Engineer: The target is an antibiotic biosynthesis monooxygenase from Hyphomicrobiales: MSAAKIYLDGYLDIPPDRREDVLSALPKHVELTLAEPGCLKFEVVESTEIAGRLLVSEIFVDQAAFEAHQTRNRASDWFRITAGIERHFEVREG

The starting binder is a nanobody: EVQLVESGGGLVQPGRSLTLSCAASGFSVSTWAIGWYRQAPGKQRELVAAIFREVIEYADSVKGRFTISRDNAKNSIYLQMNSLRPEDTALYYCAAKDPGVRVATLYWGQGTQVTVSS

Predicted starting complex, target first:
Amino acid sequence: MSAAKIYLDGYLDIPPDRREDVLSALPKHVELTLAEPGCLKFEVVESTEIAGRLLVSEIFVDQAAFEAHQTRNRASDWFRITAGIERHFEVREG
Amino acid sequence: EVQLVESGGGLVQPGRSLTLSCAASGFSVSTWAIGWYRQAPGKQRELVAAIFREVIEYADSVKGRFTISRDNAKNSIYLQMNSLRPEDTALYYCAAKDPGVRVATLYWGQGTQVTVSS
């Protein structure tokens, strides 16, 4: 019954010429992710130390919830709007 | 105490319909993220449908056939399942979380069995 939670932490660096579009899309991306019952935490905040950096922290109840999120994300406007922006994420089981 | 109680499962023929219900207590369905998961034998649990505020999400495999709804007065959610297929056979769970906390706990019901077979 008890599966390990999935933790994702990291950042992505938004190029200046894409910043407005990315930040405008972010609230909907957060809302859609928080609607997933298996998403226990989803925080995306602007770094106060590095311009253009978004800090990401996520927790999912199990691997299946994480995979469901990844599938929905790949079909989302967020994925299209952030295309080509490198993710610097670390994923672990907790 | 948070509780979720599912009902409405059963054995049905392909192409028929069922309505699942989830009665919630200990929180308001109007303010929490709540939805349906299912788990078929030998498979991972998957999200079927969820509702939070004005956002409704469905798994691709059920879009156009299943509809989630919420009744705030009865503090319940429902899953209308039309055009049922054998691959919809699974144990269906209601699950909910408080999206207002920084790190949520996911609460589960006991599940209700849906079997689609000739």
């Amino acid at each position: 019954m008890s599966a390990a939670k999935i933790y994702l932490d990291g950042y992505l660096d938004i190029p200046p010429d894409r910043r407005e579009d990315v930040l405008s899309a972010l609230p909907k991306h957060v809302e859609l992710t928080l609607a997933e019952p298996g998403c226990l935490k989803f925080e995306v905040v602007e770094s106060t130390e590095i311009a253009g950096r978004l800090l990401v922290s996520e927790i999912f109840v199990d691997q299946a919830a994480f995979e469901a999120h990844q599938t929905r994300n790949r079909a989302s406007d967020w994925f299209r709007i952030t295309a080509g922006i490198e993710r610097h994420f670390e994923v672990r089981e907790g | 105490e948070v509780q979720l109680v599912e009902s409405g499962g059963g054995l049905v023929q392909p192409g028929r319909s069922l309505t699942l219900s989830c009665a919630a207590s200990g929180f308001s369905v109007s303010t929490w993220a709540i939805g349906w998961y299912r788990q078929a034998p030998g498979k991972q649990r998957e999200l079927v449908a969820a509702i939070f505020r004005e956002v409704i999400e469905y798994a691709d495999s059920v879009k156009g056939r299943f509809t989630i709804s919420r009744d705030n007065a009865k503090n319940s959610i429902y899953l209308q399942m039309n055009s049922l297929r054998p691959e919809d056979t699974a144990l269906y769970y209601c699950a909910a979380k408080d999206p207002g906390v920084r790190v949520a706990t996911l609460y589960w019901g006991q599940g209700t069995q849906v079997t689609v077979s000739s």

Where do they meet?

Analyst: The site centers on the target's E36–C39 loop, between a helix carrying L34 and A35 and a strand carrying L40 and K41. The binder's CDR2 faces the helix, its framework covers target P37, and CDR3 follows the loop and strand. Numbering is sequential along each chain. All structures and binding outcomes here are computed predictions, with nothing measured.

Engineer: Binder A104, in CDR3, touches target L40 and shares a backbone hydrogen bond with it. What does A104M do?

Analyst: Predicted binding is essentially unchanged, so alanine stays. The nanobody adopts a different pose, with methionine against target A35 and E36, which says little about the room available beside L40.

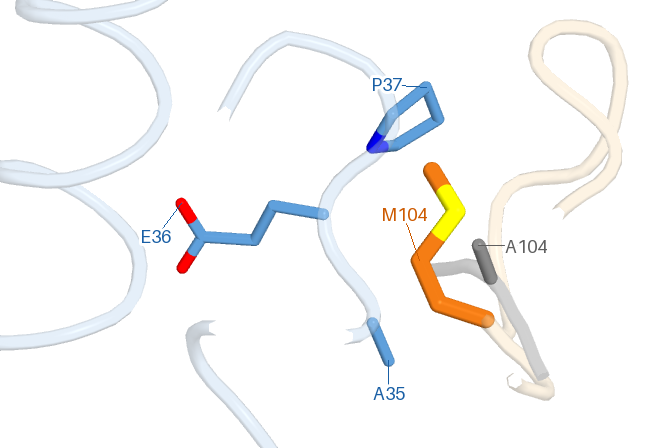
A104M near target A35, E36 and P37, with the old binder overlaid on the new pose, the old side chain gray, the new one orange and target residues blue. These views use one predicted model apiece and draw its polar contacts as dashes; the text counts only contacts that most of the models share.

Engineer: In CDR2, V55 rests on target A35. How does V55L compare?

Analyst: It is expected to bind about as well, and is not kept. Leucine reaches target L32 but leaves A35, apparently an even trade.

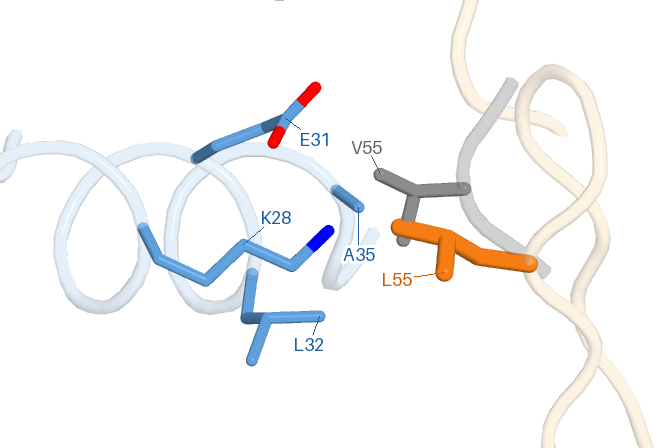
V55L beside target K28, E31, L32 and A35.

Engineer: L106 in CDR3 lies against target P37 and V61. What about L106E?

Analyst: Predicted binding is greatly reduced. No reliable pose emerges, but a charged carboxylate is probably costly to bury against those nonpolar residues.

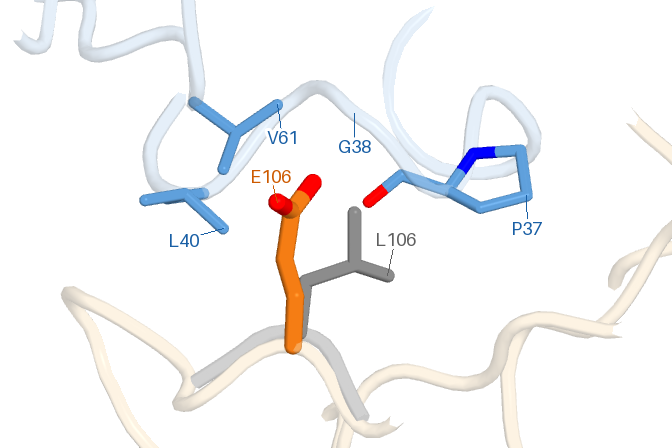
L106E overlaid on the earlier pose, with target P37, G38, L40 and V61.

Engineer: CDR3's K97 touches target P37 and hydrogen bonds to the backbone of L34, E36 and C39. What happens with K97L?

Analyst: This variant is expected to be a far weaker binder, and its placement is uncertain. Lysine's ammonium group can donate hydrogen bonds to several backbone carbonyls at once. Leucine's side chain donates none, so an anchor is likely lost.

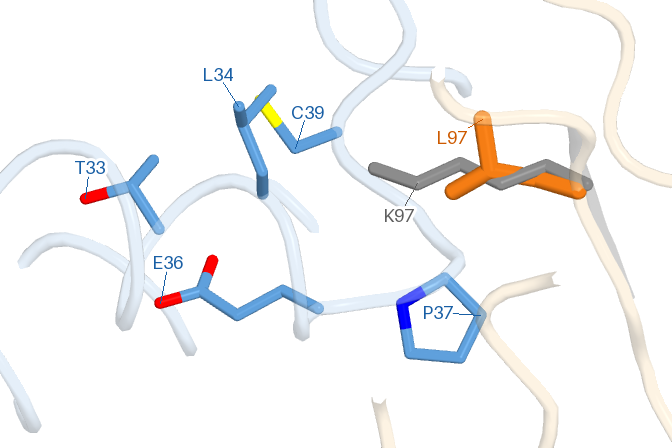
K97L overlaid on the earlier pose, with target T33, L34, E36, P37 and C39.

Engineer: Back at binder V55, on target A35, what does V55I give?

Analyst: Predicted binding is improved, making this the running best. Isoleucine keeps target A35 and adds E31 and L32. It branches at the beta carbon like valine, which may preserve the contact that leucine gives up while its extra carbon covers more helix.

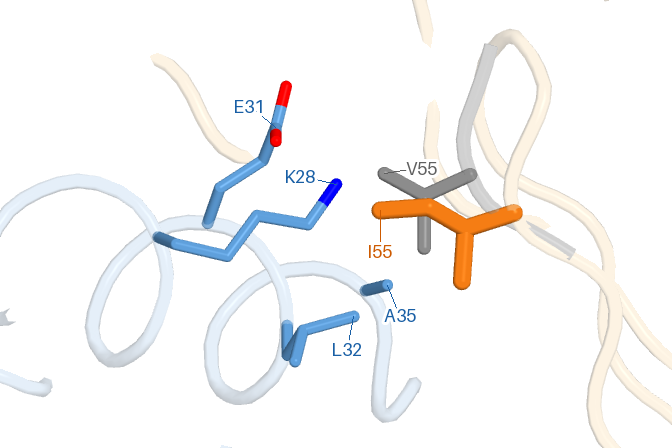
V55I beside target K28, E31, L32 and A35.

Engineer: In that design, CDR2's F52 contacts target A35. And F52Y?

Analyst: The variant is expected to be a stronger binder, so F52Y joins V55I in the running best. Tyrosine sits on the same A35, and the contacts do not explain the gain.

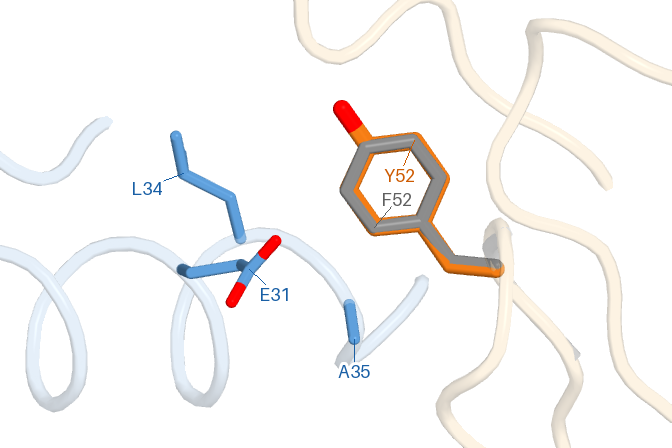
F52Y with target E31, L34 and A35.

Engineer: Binder I55 spans target E31, L32 and A35. How does I55T fare?

Analyst: Predicted binding is sharply reduced. Threonine only grazes those residues. It is also beta-branched, so shape alone seems insufficient without nonpolar bulk.

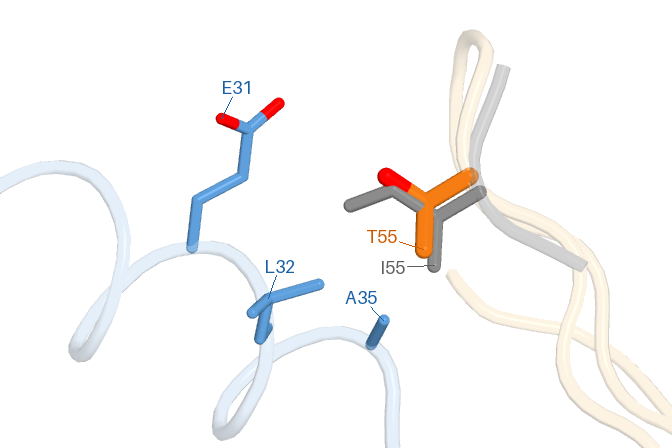
I55T with target E31, L32 and A35.

Engineer: V103 in CDR3 now leans on target K41. Does V103I matter?

Analyst: It leaves predicted binding about the same, and valine stays. Isoleucine also meets K41, and its extra carbon finds no new partner.

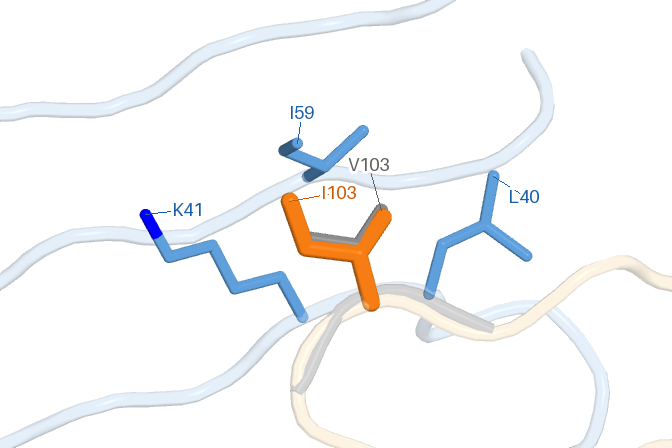
V103I near target L40, K41 and I59.

Engineer: Binder K97 still touches target P37 and bonds to the backbone of L34, E36 and C39. What about K97D?

Analyst: A much weaker binder is expected, with no dependable pose to inspect. Aspartate is short and negative, a poor partner for carbonyl oxygens. Together with K97L, this suggests the site needs lysine's reach and hydrogen bond donors.

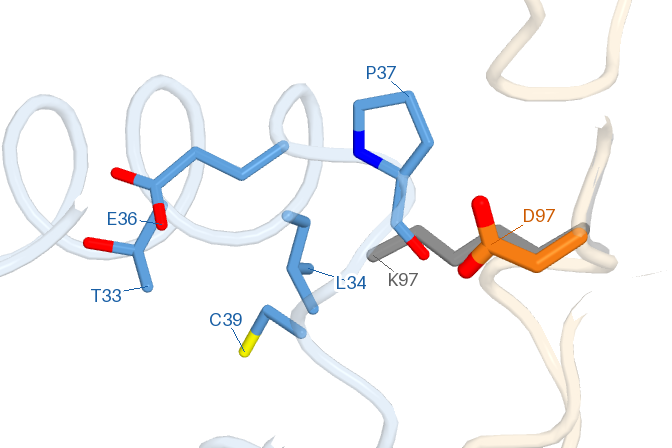
K97D overlaid on the earlier pose, with target T33, L34, E36, P37 and C39.

Engineer: CDR2's E57 starts out in a salt bridge with target R72, but only brushes it in the running best. What does E57L do?

Analyst: Predicted binding is improved, and the running best becomes F52Y+V55I+E57L. Leucine settles against target A35 and E36. Elsewhere, binder Q44 gains contact with target A64, and binder Y52 with target L34. Nonpolar packing probably serves better than a loosely paired acid near the acidic E36.

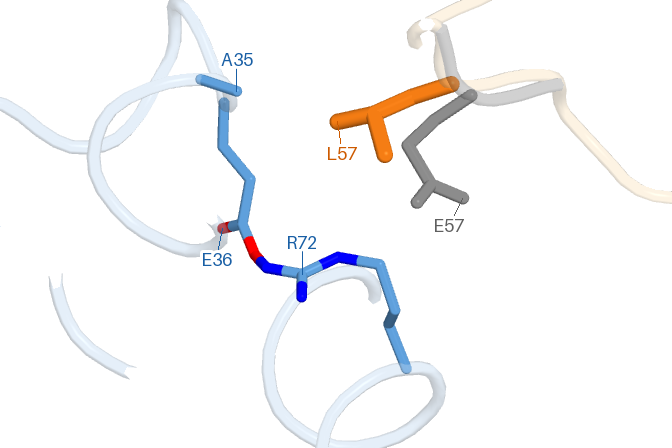
E57L with target A35, E36 and R72.

Engineer: Binder A104 retains its packing and backbone bond with target L40. How does A104V compare?

Analyst: Predicted binding is greatly reduced. Valine still touches L40, but the backbone bond disappears, as do binder V103's contact with target K41 and a salt bridge from binder R53 to target E31. A branch so near the backbone may push CDR3 off the strand.

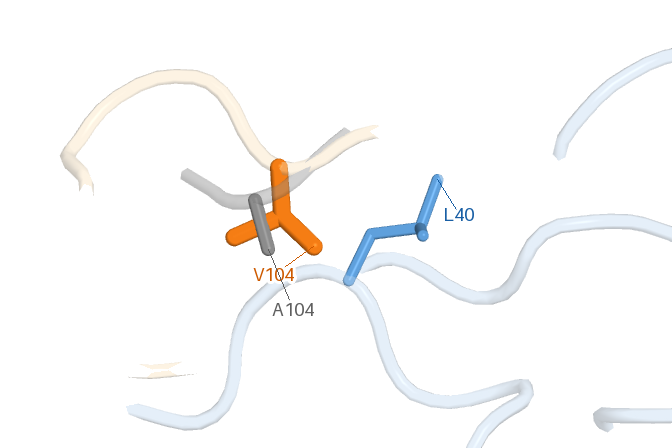
A104V beside target L40.

Engineer: With that alanine still paired to target L40, what does A104M do in the current background?

Analyst: Here it is expected to be a weaker binder. Methionine keeps the backbone bond and touches target L34, L40 and K41. Binder P99 gains target L34, while binder A33 loses target A35. Accommodating the longer chain may shift the interface enough to outweigh the added contacts.

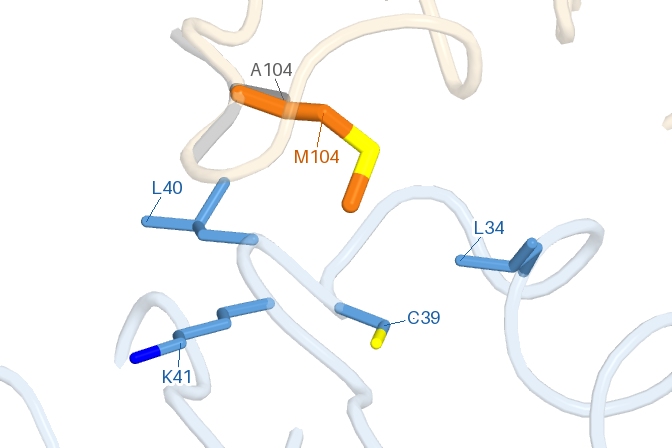
A104M with target L34, C39, L40 and K41.

Engineer: Binder L57 lies on target A35 and E36. What follows from L57K?

Analyst: A large reduction in predicted binding. Lysine keeps both contacts but brings a positive charge near target R72, and binder Q44 loses target A64. Repulsion from R72 is the likely cost.

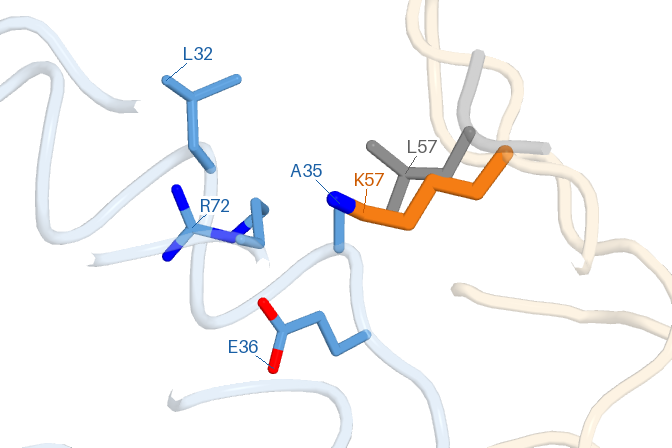
L57K with target L32, A35, E36 and R72.

Engineer: A50 in CDR2 touches target P37. And A50I?

Analyst: That variant is expected to bind far more weakly. Isoleucine reaches target A35, E36 and P37, but binder L47, Y52 and L57 lose their contacts with target P37, L34 and A35, respectively. The larger side chain seems to wedge its neighbors away.

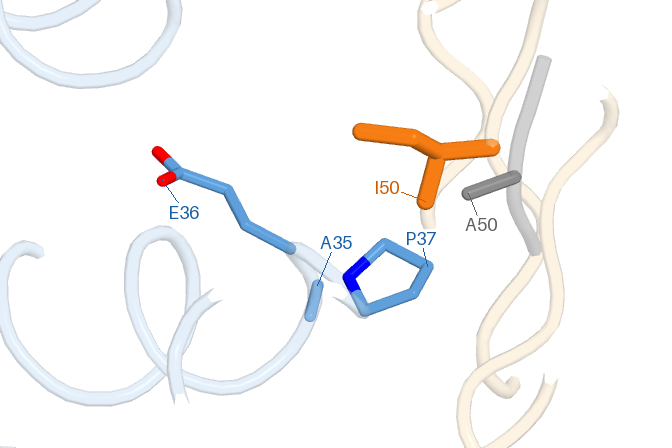
A50I with target A35, E36 and P37.

Engineer: CDR2's R53 forms a salt bridge with target E31. What about R53K?

Analyst: Predicted binding is effectively unchanged, so arginine remains. Lysine makes the same bridge, suggesting that either positive side chain serves.

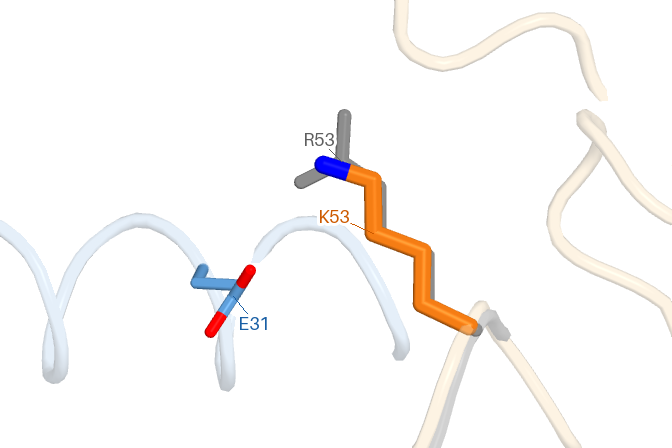
R53K beside target E31.

Engineer: And if that partner of target E31 takes the mutation R53P?

Analyst: Predicted binding is strongly reduced. Proline makes no lasting target contact, although binder L57 picks up target R72. Losing the salt bridge probably matters, and proline may also distort CDR2.

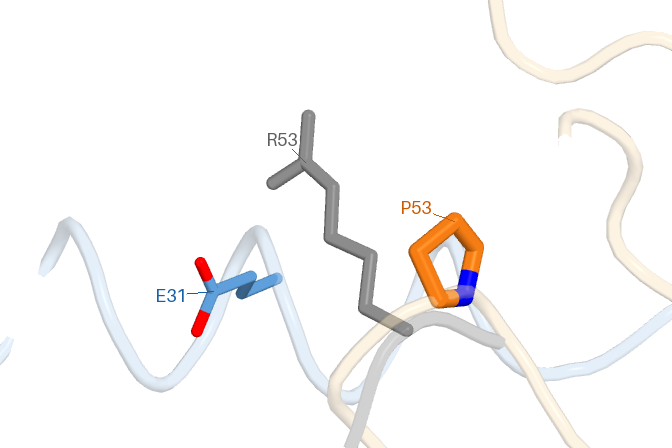
R53P beside target E31.

Engineer: Returning to binder A104, with its contact and backbone bond to target L40, how does A104I fare?

Analyst: It is expected to be a much weaker binder. Isoleucine touches L40 without the backbone bond, and binder V103 loses target K41. Valine does the same, whereas methionine keeps the bond in this background at a smaller cost, so beta branching looks especially disruptive.

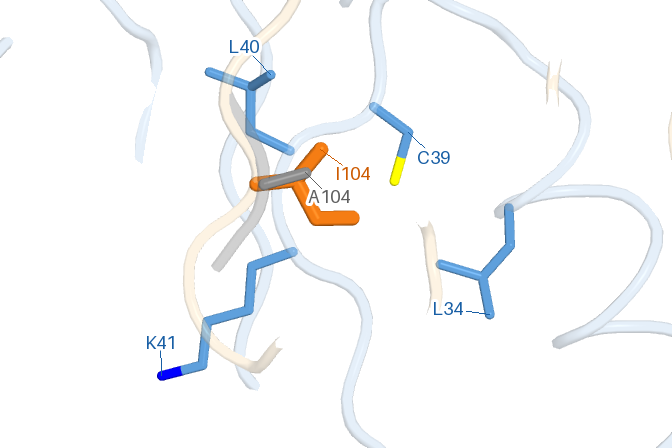
A104I with target L34, C39, L40 and K41.

Engineer: Which design is best overall?

Analyst: F52Y+V55I+E57L, with a confidently modelled interface and predicted binding greatly improved over the start. Its sequence is: EVQLVESGGGLVQPGRSLTLSCAASGFSVSTWAIGWYRQAPGKQRELVAAIYREIILYADSVKGRFTISRDNAKNSIYLQMNSLRPEDTALYYCAAKDPGVRVATLYWGQGTQVTVSS

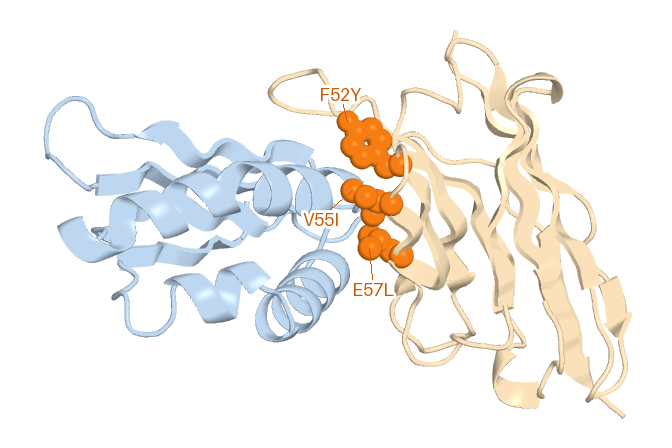
The final complex, with the target pale blue, the binder pale orange and the side chains changed by F52Y+V55I+E57L as orange spheres.

Engineer: What does this target want from a binder?

Analyst: At the target's loop, the predictions favor binder K97 bonding to the backbone, with Y37, L47, a small A50 and a nonpolar L106 gathered around target P37. Along the helix, they favor tyrosine at binder position 52, isoleucine at 55, leucine at 57, and arginine or lysine at 53 to pair with target E31. At the strand, they favor alanine at binder position 104, backbone bonded to target L40, while 103 accepts valine or isoleucine.

On the binder, they argue against leucine or aspartate at 97, charge at 57, an acid at 106, threonine at 55, proline at 53, and added bulk at 50 or 104, particularly beta-branched bulk. Extra packing appears to help only where the neighboring contacts survive.